The starting design is a 73-residue minibinder that lays its second and third helices against a largely helical target, a phosphatidic acid phosphatase type 2/haloperoxidase domain-containing protein from Bacillaceae.

Target sequence: MDKKLFLLINQLANKSVWMDRMMIYASNELRFLYPLAVCMLWIRKPKKIKIPSETLVSVLMCMLISNAIKKVKDLPRPFITRKANVLLTSKEDSSYISKHTILAFAVSTTIYLYNKGLGIFMYGFSTLIGISRVWTGVHYPFDILRSALLGSVVSIGFNRIMKKKGKWY

Starting design: SELKKLIKKFIKFLKKEIKKASPLEKIFLKFNLKRAKKYLKKVDEEEDEDFYEEAKYFVEIVKPFYNAAKLMD

Predicted complex (target, then binder):
Amino acid sequence: MDKKLFLLINQLANKSVWMDRMMIYASNELRFLYPLAVCMLWIRKPKKIKIPSETLVSVLMCMLISNAIKKVKDLPRPFITRKANVLLTSKEDSSYISKHTILAFAVSTTIYLYNKGLGIFMYGFSTLIGISRVWTGVHYPFDILRSALLGSVVSIGFNRIMKKKGKWY
Amino acid sequence: SELKKLIKKFIKFLKKEIKKASPLEKIFLKFNLKRAKKYLKKVDEEEDEDFYEEAKYFVEIVKPFYNAAKLMD
């Protein structure tokens, strides 16, 4: 199923220069939208609510969890084991977790918990980033789904811990 | 002041990164540069401890954010 869905999406690569450029842009450049969105959100909230610090900790937790999982789950990237349209240079570490996707969803979730409208907007870009990883040949679709869920759960969990310590709202 | 030196150092860092930044990266950096200049303008006039803490937090948190986004490979 995962391999079939990968081929379904990846076969669309190298057919439209515009679509390819958009997917490459989503993978490489769209990431800077996330710290910008957090900074803009923080400015409009009481400054004692340390949204940037919460976001950074969630990001660091996701990076640590991603690295730990990748050491245990050794899944080769699509471009290593099969013919694929590859539009980006990528690491040959485990495919099991997409770092781009886990971080995008972690940040989107934190934003959502403080501003639902902006959060929904950022989830849209995070989904595009996830799809771009399959389109460019560097991840399987289930890698993206797994990363999206894990990133979201980490941010929800940490937000609840910060709320439980009582000084946020 | 020590805070004034910190803000000036941060402004210098932002200006350097803007020169080599991509379009969306520049928007993030310029947004923070505008805010850094606003804090710099007020730093000699403000004696409020809340202003000091806010400005220090700002100049210390933005760089880790930027670096995290740069290392998302």
């Amino acid at each position: 199923m995962d391999k079939k869905l990968f081929l379904l999406i990846n076969q669309l690569a190298n057919k439209s220069v515009w679509m390819d450029r958009m997917m490459i842009y989503a993978s490489n450049e769209l990431r800077f939208l996330y710290p910008l969105a957090v900074c803009m959100l923080w400015i409009r909230k009481p400054k004692k609510i340390k949204i940037p610090s919460e976001t950074l900790v969630s990001v660091l937790m996701c990076m640590l969890i991603s690295n730990a999982i990748k050491k245990v789950k050794d899944l080769p990237r699509p471009f290593i084991t099969r013919k694929a349209n590859v539009l980006l240079t990528s690491k040959e570490d485990s495919s099991y977790i997409s770092k781009h996707t886990i971080l995008a969803f972690a940040v989107s979730t934190t934003i959502y918990l403080y501003n639902k409208g902006l959060g929904i907007f950022m989830y849209g870009f995070s989904t595009l980033i996830g799809i771009s990883r399959v389109w460019t040949g560097v991840h399987y679709p289930f890698d993206i789904l797994r990363s999206a869920l894990l990133g979201s759960v980490v941010s929800i969990g940490f937000n609840r811990i910060m709320k439980k310590k009582g000084k946020w709202y | 002041s020590e805070l004034k030196k910190l803000i000036k150092k941060f402004i210098k860092f932002l200006k350097k990164e803007i020169k080599k930044a991509s379009p969306l990266e520049k928007i993030f950096l310029k947004f923070n540069l505008k805010r850094a200049k606003k804090y710099l303008k007020k730093v000699d006039e403000e004696e409020d401890e809340d202003f000091y803490e806010e400005a220090k937090y700002f100049v210390e948190i933005v760089k880790p954010f930027y670096n995290a986004a740069k290392l998302m490979d």

From the binder's second helix, Leu24, Phe28 and Phe31 follow a nonpolar stretch of the target running from Leu30 to Ile43. From the third, Tyr57 and Phe58 meet the target's Trp42, while Phe65 sits among its Pro35, Val38, Pro52, Thr55 and Leu56.

All structures and binding outcomes here are computed predictions, not measurements. Each variant is compared with the parent sequence, the best design up to that point.

## Variant 1: R35W and F65A

With R35W and F65A, predicted affinity decreases sharply, and the model cannot place the binder reliably. In the parent, Arg35 rests on the target's Ile43 and Phe65 fills a nonpolar patch. Alanine probably leaves that patch underfilled, though the bulky tryptophan may also interfere.

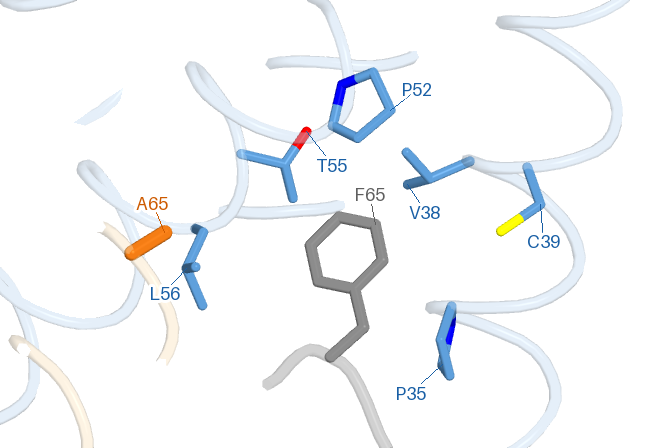
F65A, overlaid on the parent's pose, with the old side chain gray, the new one orange and target residues including Pro35, Val38 and Leu56 blue. Only one of the repeated predictions is pictured each time, with dashes for its possible hydrogen bonds; the discussion ignores those that don't recur across predictions.

## Variant 2: F31Y and F65Y

The pair F31Y and F65Y ranks lower. Tyr31 keeps the target's Leu36 and Ile43 but loses Cys39 and Met40, and Tyr65 loses Pro52. New backbone hydrogen bonds form with the target's Glu29, but both added hydroxyls enter mostly nonpolar surroundings, where shedding water may be costly.

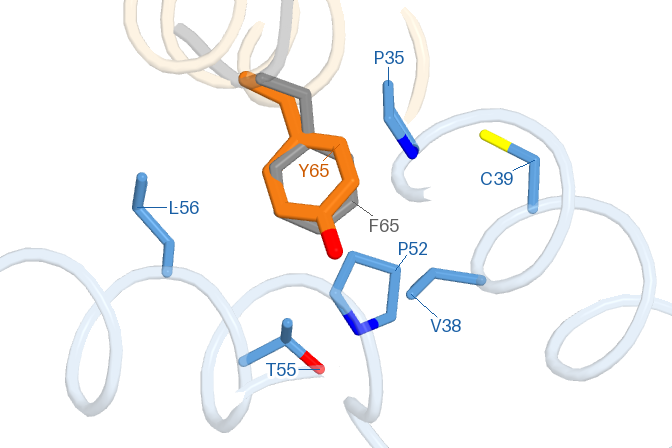
F65Y beside the target's Pro35, Val38, Pro52 and Leu56.

## Variant 3: E25D and F28Y

E25D with F28Y leaves predicted binding about the same, so the parent stays. Asp25 trades packing on the target's Phe32 for a salt bridge with its Arg31. Tyr28 retains the target's Pro35 and Leu36 and adds Cys39. Meanwhile, the binder's Ser22 loses a hydrogen bond and its Leu24 shifts, so gains and losses may cancel.

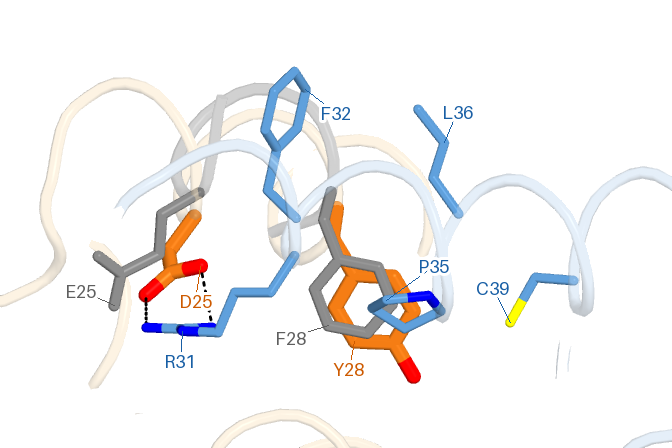
F28Y and E25D with the target's Arg31, Phe32, Pro35, Leu36 and Cys39.

## Variant 4: E54A and Y57F

After E54A and Y57F, the modelled interaction gets much weaker. Ala54 lets go of the target's Lys47. Phe57 still lies against the target's Trp42 and Pro52, but without a hydroxyl it cannot hydrogen-bond to Ser53 as Tyr57 does. Those bonds plausibly anchor the helix, although either mutation could contribute.

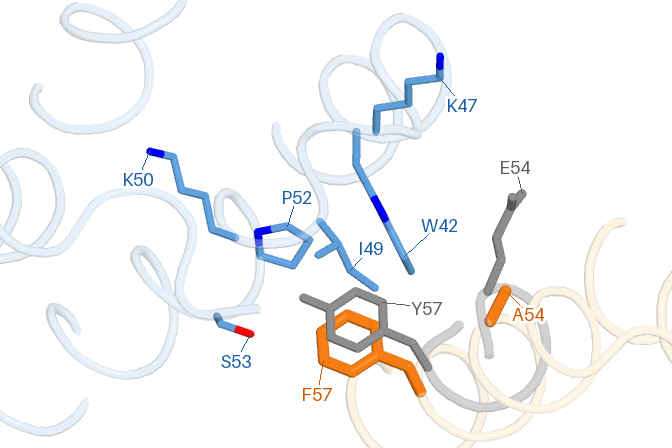
Y57F and E54A near the target's Trp42, Lys47, Pro52 and Ser53.

## Variant 5: E25H and F58N

Combining E25H and F58N ranks far worse, and no dependable pose emerges. The parent's Glu25 lies on the target's Phe32, and its Phe58 on Trp42. A small polar asparagine is likely a poor substitute for a ring against tryptophan, but the histidine's share is unknown.

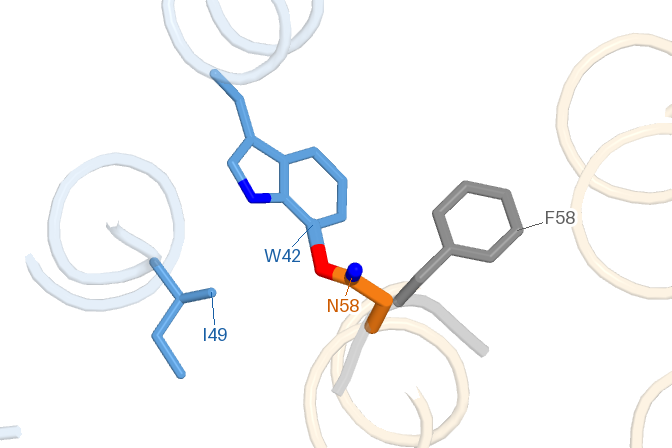
F58N next to the target's Trp42 and Ile49.

## Variant 6: F31T and A68R

For F31T and A68R, predicted binding is much weaker and the binder's position becomes uncertain. Threonine seems too short to span the target's Leu36, Cys39, Met40 and Ile43 as Phe31 does. Arginine also brings bulk and charge where Ala68 only grazes the target's Val59.

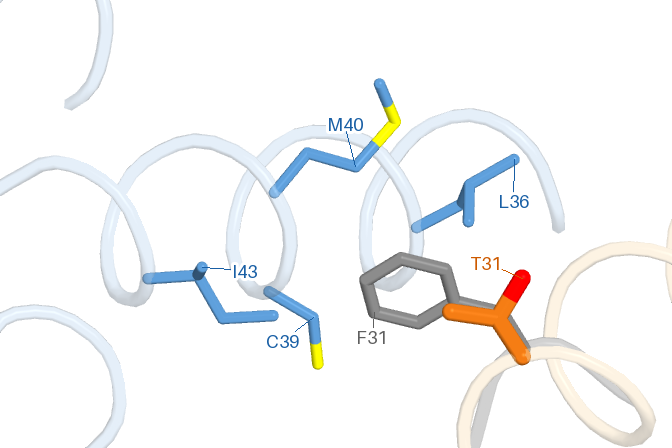
F31T, overlaid on the parent's pose, with the target's Leu36, Cys39, Met40 and Ile43.

## Variant 7: F28M and I61F

F28M plus I61F ranks worse. Met28 preserves the contacts with the target's Pro35 and Leu36, whereas Phe61 gives up Pro52 and only brushes Leu56. The binder's Leu24 also slips off the target's Phe32. Both replacements are nonpolar, which suggests a problem of shape.

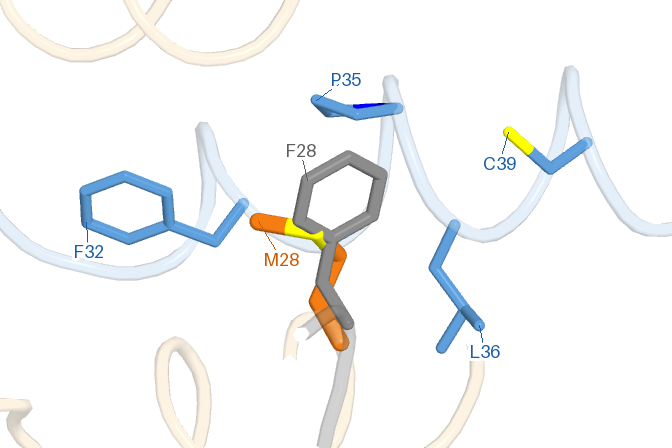
F28M among the target's Phe32, Pro35, Leu36 and Cys39.

## Variant 8: R35D and I61L

R35D and I61L bring a large decrease in predicted affinity, with no trustworthy pose. Aspartate reverses the charge of Arg35 and lacks the long carbon chain that can lie along the target's Ile43. Leucine branches differently from Ile61 and may sit less well on the target's Pro52.

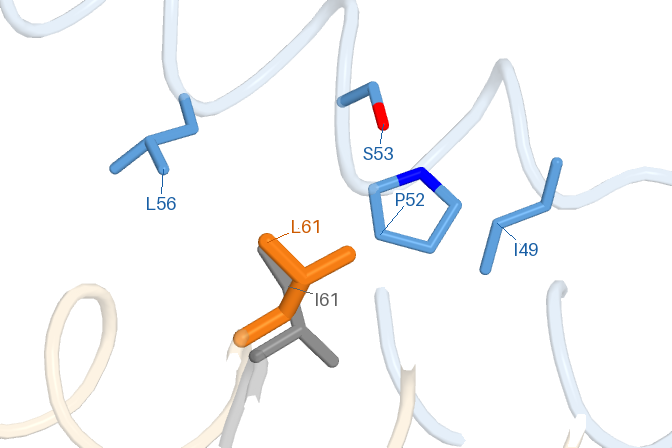
I61L near the target's Pro52, Ser53 and Leu56.

## Variant 9: F28Y and Y57K

The variant carrying F28Y and Y57K ranks lower. Tyr28 holds the parent's contacts, but Lys57 touches only the target's Ile49, abandoning Trp42, Lys50, Pro52 and the hydrogen bonds to Ser53. Since F28Y was tolerated alongside E25D, the lysine is the likelier cause.

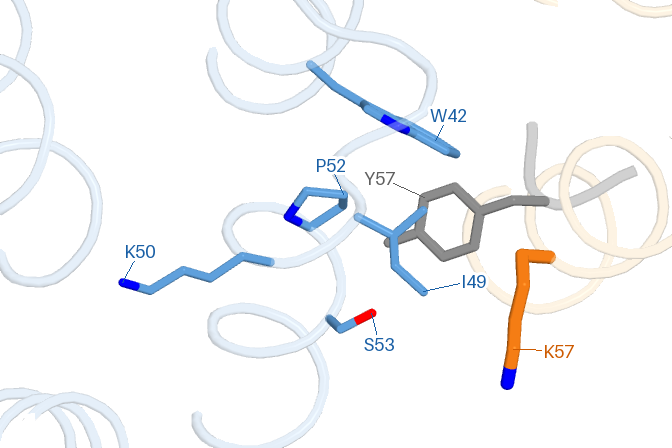
Y57K with the target's Trp42, Ile49, Pro52 and Ser53.

## Variant 10: Y57E and L71M

With Y57E and L71M, predicted binding is weaker. Glu57 retains only the target's Trp42, while Met71, like the leucine before it, skims the target's Lys99. The binder's Glu54 gains a salt bridge to the target's Lys47, apparently too little to replace the tyrosine's packing and hydrogen bonds.

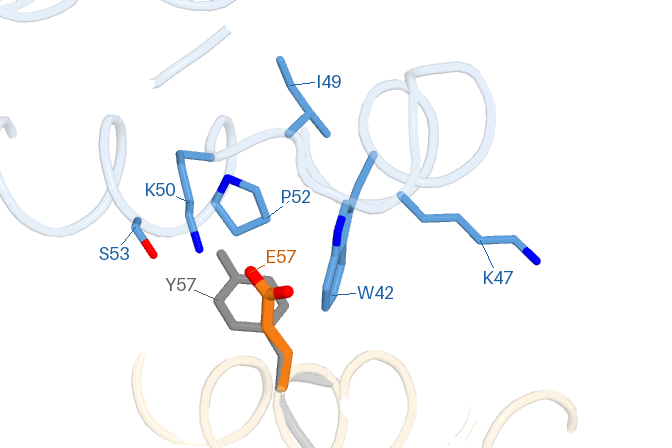
Y57E near the target's Trp42, Lys47, Pro52 and Ser53.

## Variant 11: L24Q and F58E

L24Q together with F58E makes the modelled interaction far weaker. Gln24 leaves the target's Leu30, Phe32 and Leu33 for Glu29 and Tyr25, hydrogen-bonding to the latter. Glu58 still touches the target's Trp42, but puts a charge where a ring was. Lost nonpolar burial at either site could explain the drop.

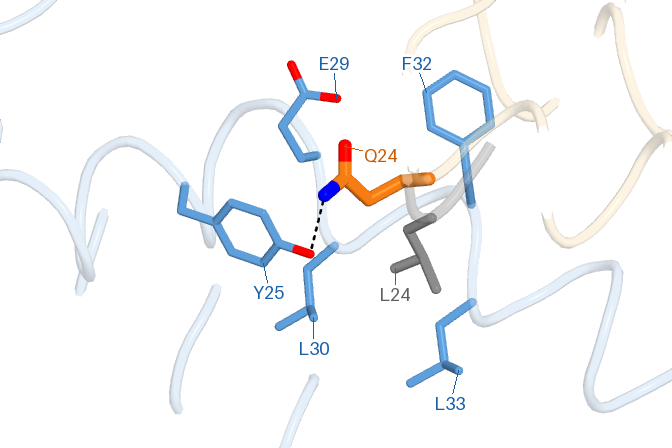
L24Q with the target's Tyr25, Glu29, Leu30, Phe32 and Leu33.

## Variant 12: R35K and Y57W

R35K and Y57W rank far lower, and the model finds no convincing placement. Both look conservative, yet tryptophan is larger than Tyr57 and has no hydroxyl to offer the target's Ser53. Lysine keeps the charge of Arg35 but may cover the target's Ile43 differently.

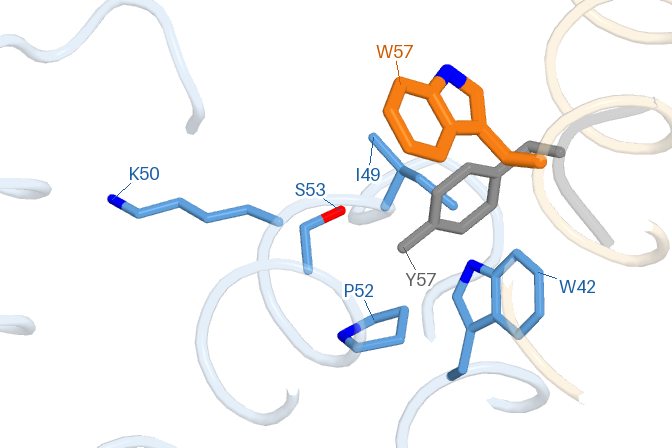
Y57W beside the target's Trp42, Pro52 and Ser53.

## Variant 13: Y57F and F65K

Predicted affinity decreases steeply with Y57F and F65K, leaving the pose unresolved. Phe57 again lacks the hydroxyl that bonds to the target's Ser53. Lys65 would carry a charge into the patch around the target's Val38 and Leu56, probably an added penalty.

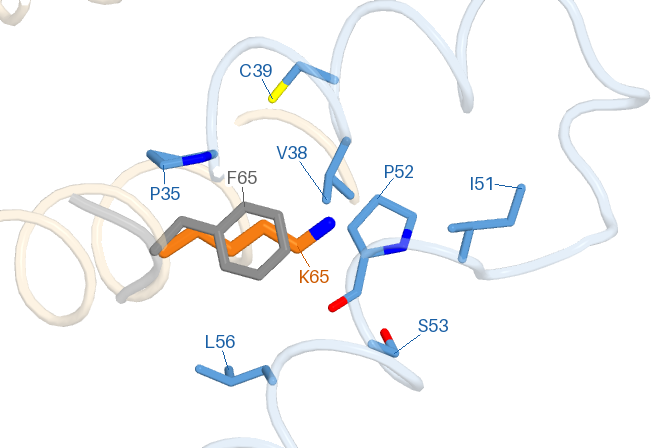
F65K, overlaid on the parent's pose, with the target's Pro35, Val38, Pro52 and Leu56.

## Variant 14: N32K and P64Y

The combination of N32K and P64Y ranks much worse and yields no reliable complex. In the parent, Asn32 just reaches the target's Cys39 and Pro64 rests on its Leu56. Both replacements are larger and could crowd the interface, but no contacts are available to confirm this.

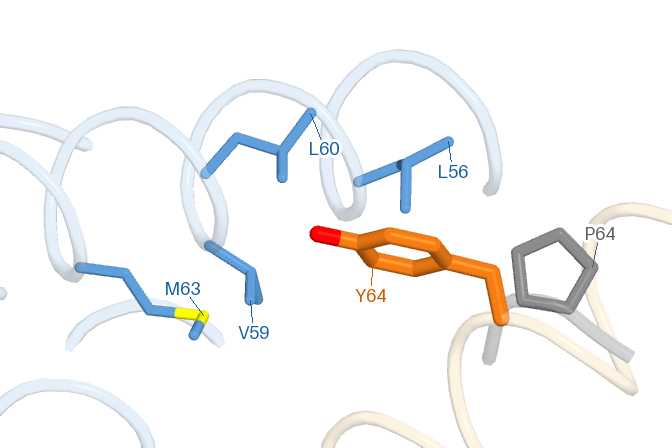
P64Y near the target's Leu56, Val59, Leu60 and Met63.

## Variant 15: L24Y and E54A

Under L24Y and E54A, predicted binding is far weaker. Like glutamine earlier, Tyr24 moves from the target's Leu30, Phe32 and Leu33 to its Tyr25 and Glu29, suggesting that leucine suits the nonpolar site better. Ala54 stays in touch with the target's Lys47 this time, but has no charge to complement it.

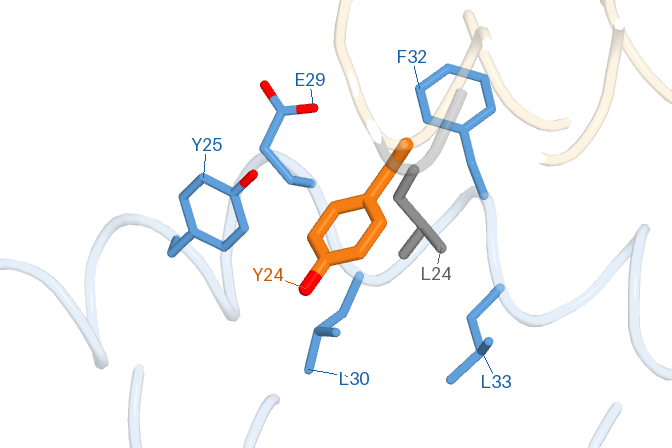
L24Y with the target's Tyr25, Glu29, Leu30, Phe32 and Leu33.

## Variant 16: D50E and F65L

With D50E and F65L, predicted affinity increases sharply, and this variant becomes the parent sequence. Binder position 50 has no lasting target contact before or after. Leu65 keeps the target's Val38, Pro52 and Leu56 while releasing Pro35 and Thr55. The binder's Ile61 now reaches the target's Leu56, and its Met72 reaches Ala104. A smaller side chain that is still nonpolar may let the helix settle better, though F65L is not tested alone.

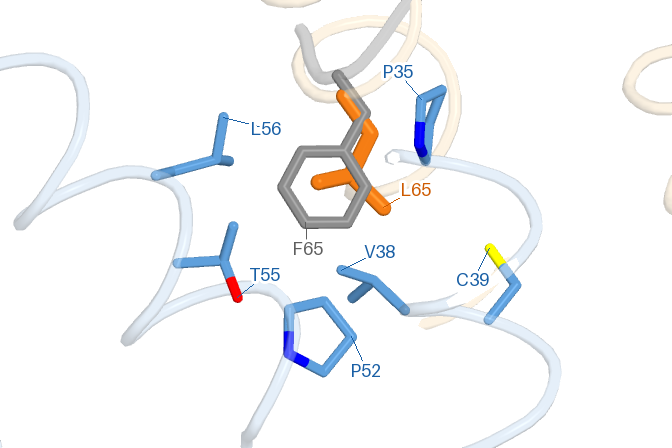
F65L among the target's Pro35, Val38, Pro52, Thr55 and Leu56.

## Variant 17: F28L and L65N

F28L and L65N rank far below the new parent, with no credible pose. Asparagine is close to leucine in size but polar, so it likely suits the target's Val38, Pro52 and Leu56 poorly. Leu28 may also cover less of the target's Pro35 and Leu36 than Phe28 does.

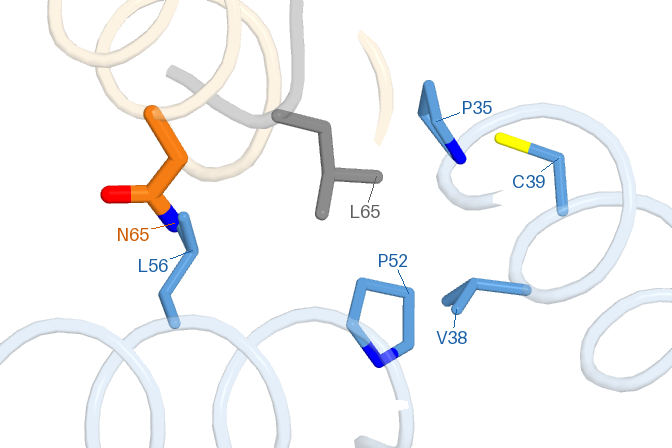
L65N, overlaid on the parent's pose, with the target's Val38, Pro52 and Leu56.

## Variant 18: A69V and L71F

The modelled interaction gets stronger with A69V and L71F, and both are carried forward. Val69 keeps alanine's contacts with the target's Phe32 and Pro35, and also packs against Arg31, with a backbone hydrogen bond to it. The binder's Leu65 shifts from the target's Val38 and Pro52 toward Pro35. Phe71 has no persistent target contact, where leucine brushed Lys99, so valine's extra bulk is the more plausible source of the gain.

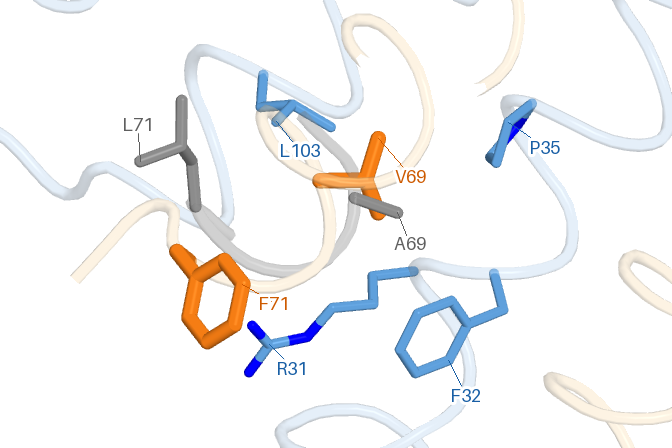
A69V and L71F with the target's Arg31, Phe32, Pro35 and Leu103.

## What the target favors

The best design carries D50E, F65L, A69V and L71F. It ranks far higher than the start, and its interface is predicted with confidence.

Final design: SELKKLIKKFIKFLKKEIKKASPLEKIFLKFNLKRAKKYLKKVDEEEDEEFYEEAKYFVEIVKPLYNAVKFMD

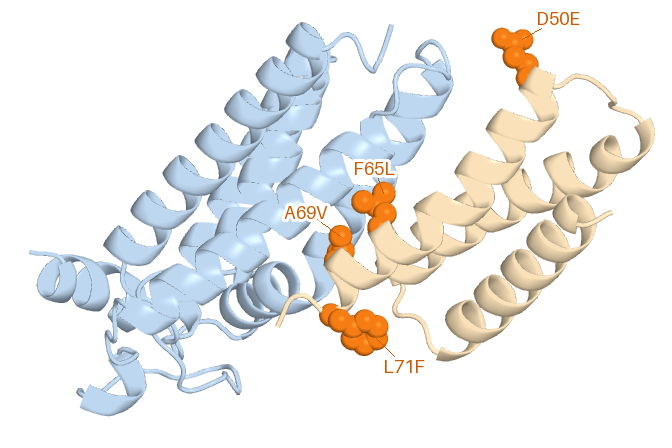
The final complex, with the target pale blue, the binder pale orange and the side chains that differ from the start as orange spheres.

Because mutations come in pairs, preferences at single positions remain inferences. On the binder's second helix, the predictions favor Leu24 against the target's Leu30, Phe32 and Leu33, an aromatic ring at position 28 over Pro35 and Leu36, and Phe31 across Leu36, Cys39, Met40 and Ile43. Every variant replacing the binder's Arg35 ranks far lower.

On the third helix, they favor Tyr57, which combines ring packing with hydrogen bonds to the target's Ser53. Nearby, they favor keeping Glu54 by the target's Lys47, Phe58 on its Trp42 and Ile61 on its Pro52. Medium-sized nonpolar side chains fare best farther along, with Leu65 against the target's Pro35 and Leu56, and Val69 against its Arg31, Phe32 and Pro35.

The predictions argue against polar or charged side chains at binder positions 24, 31, 58 and 65, against shrinking position 65 to alanine, and against bulky replacements at 61, 64 and 68. They favor close nonpolar fit, with the tyrosine's hydrogen bonds preserved.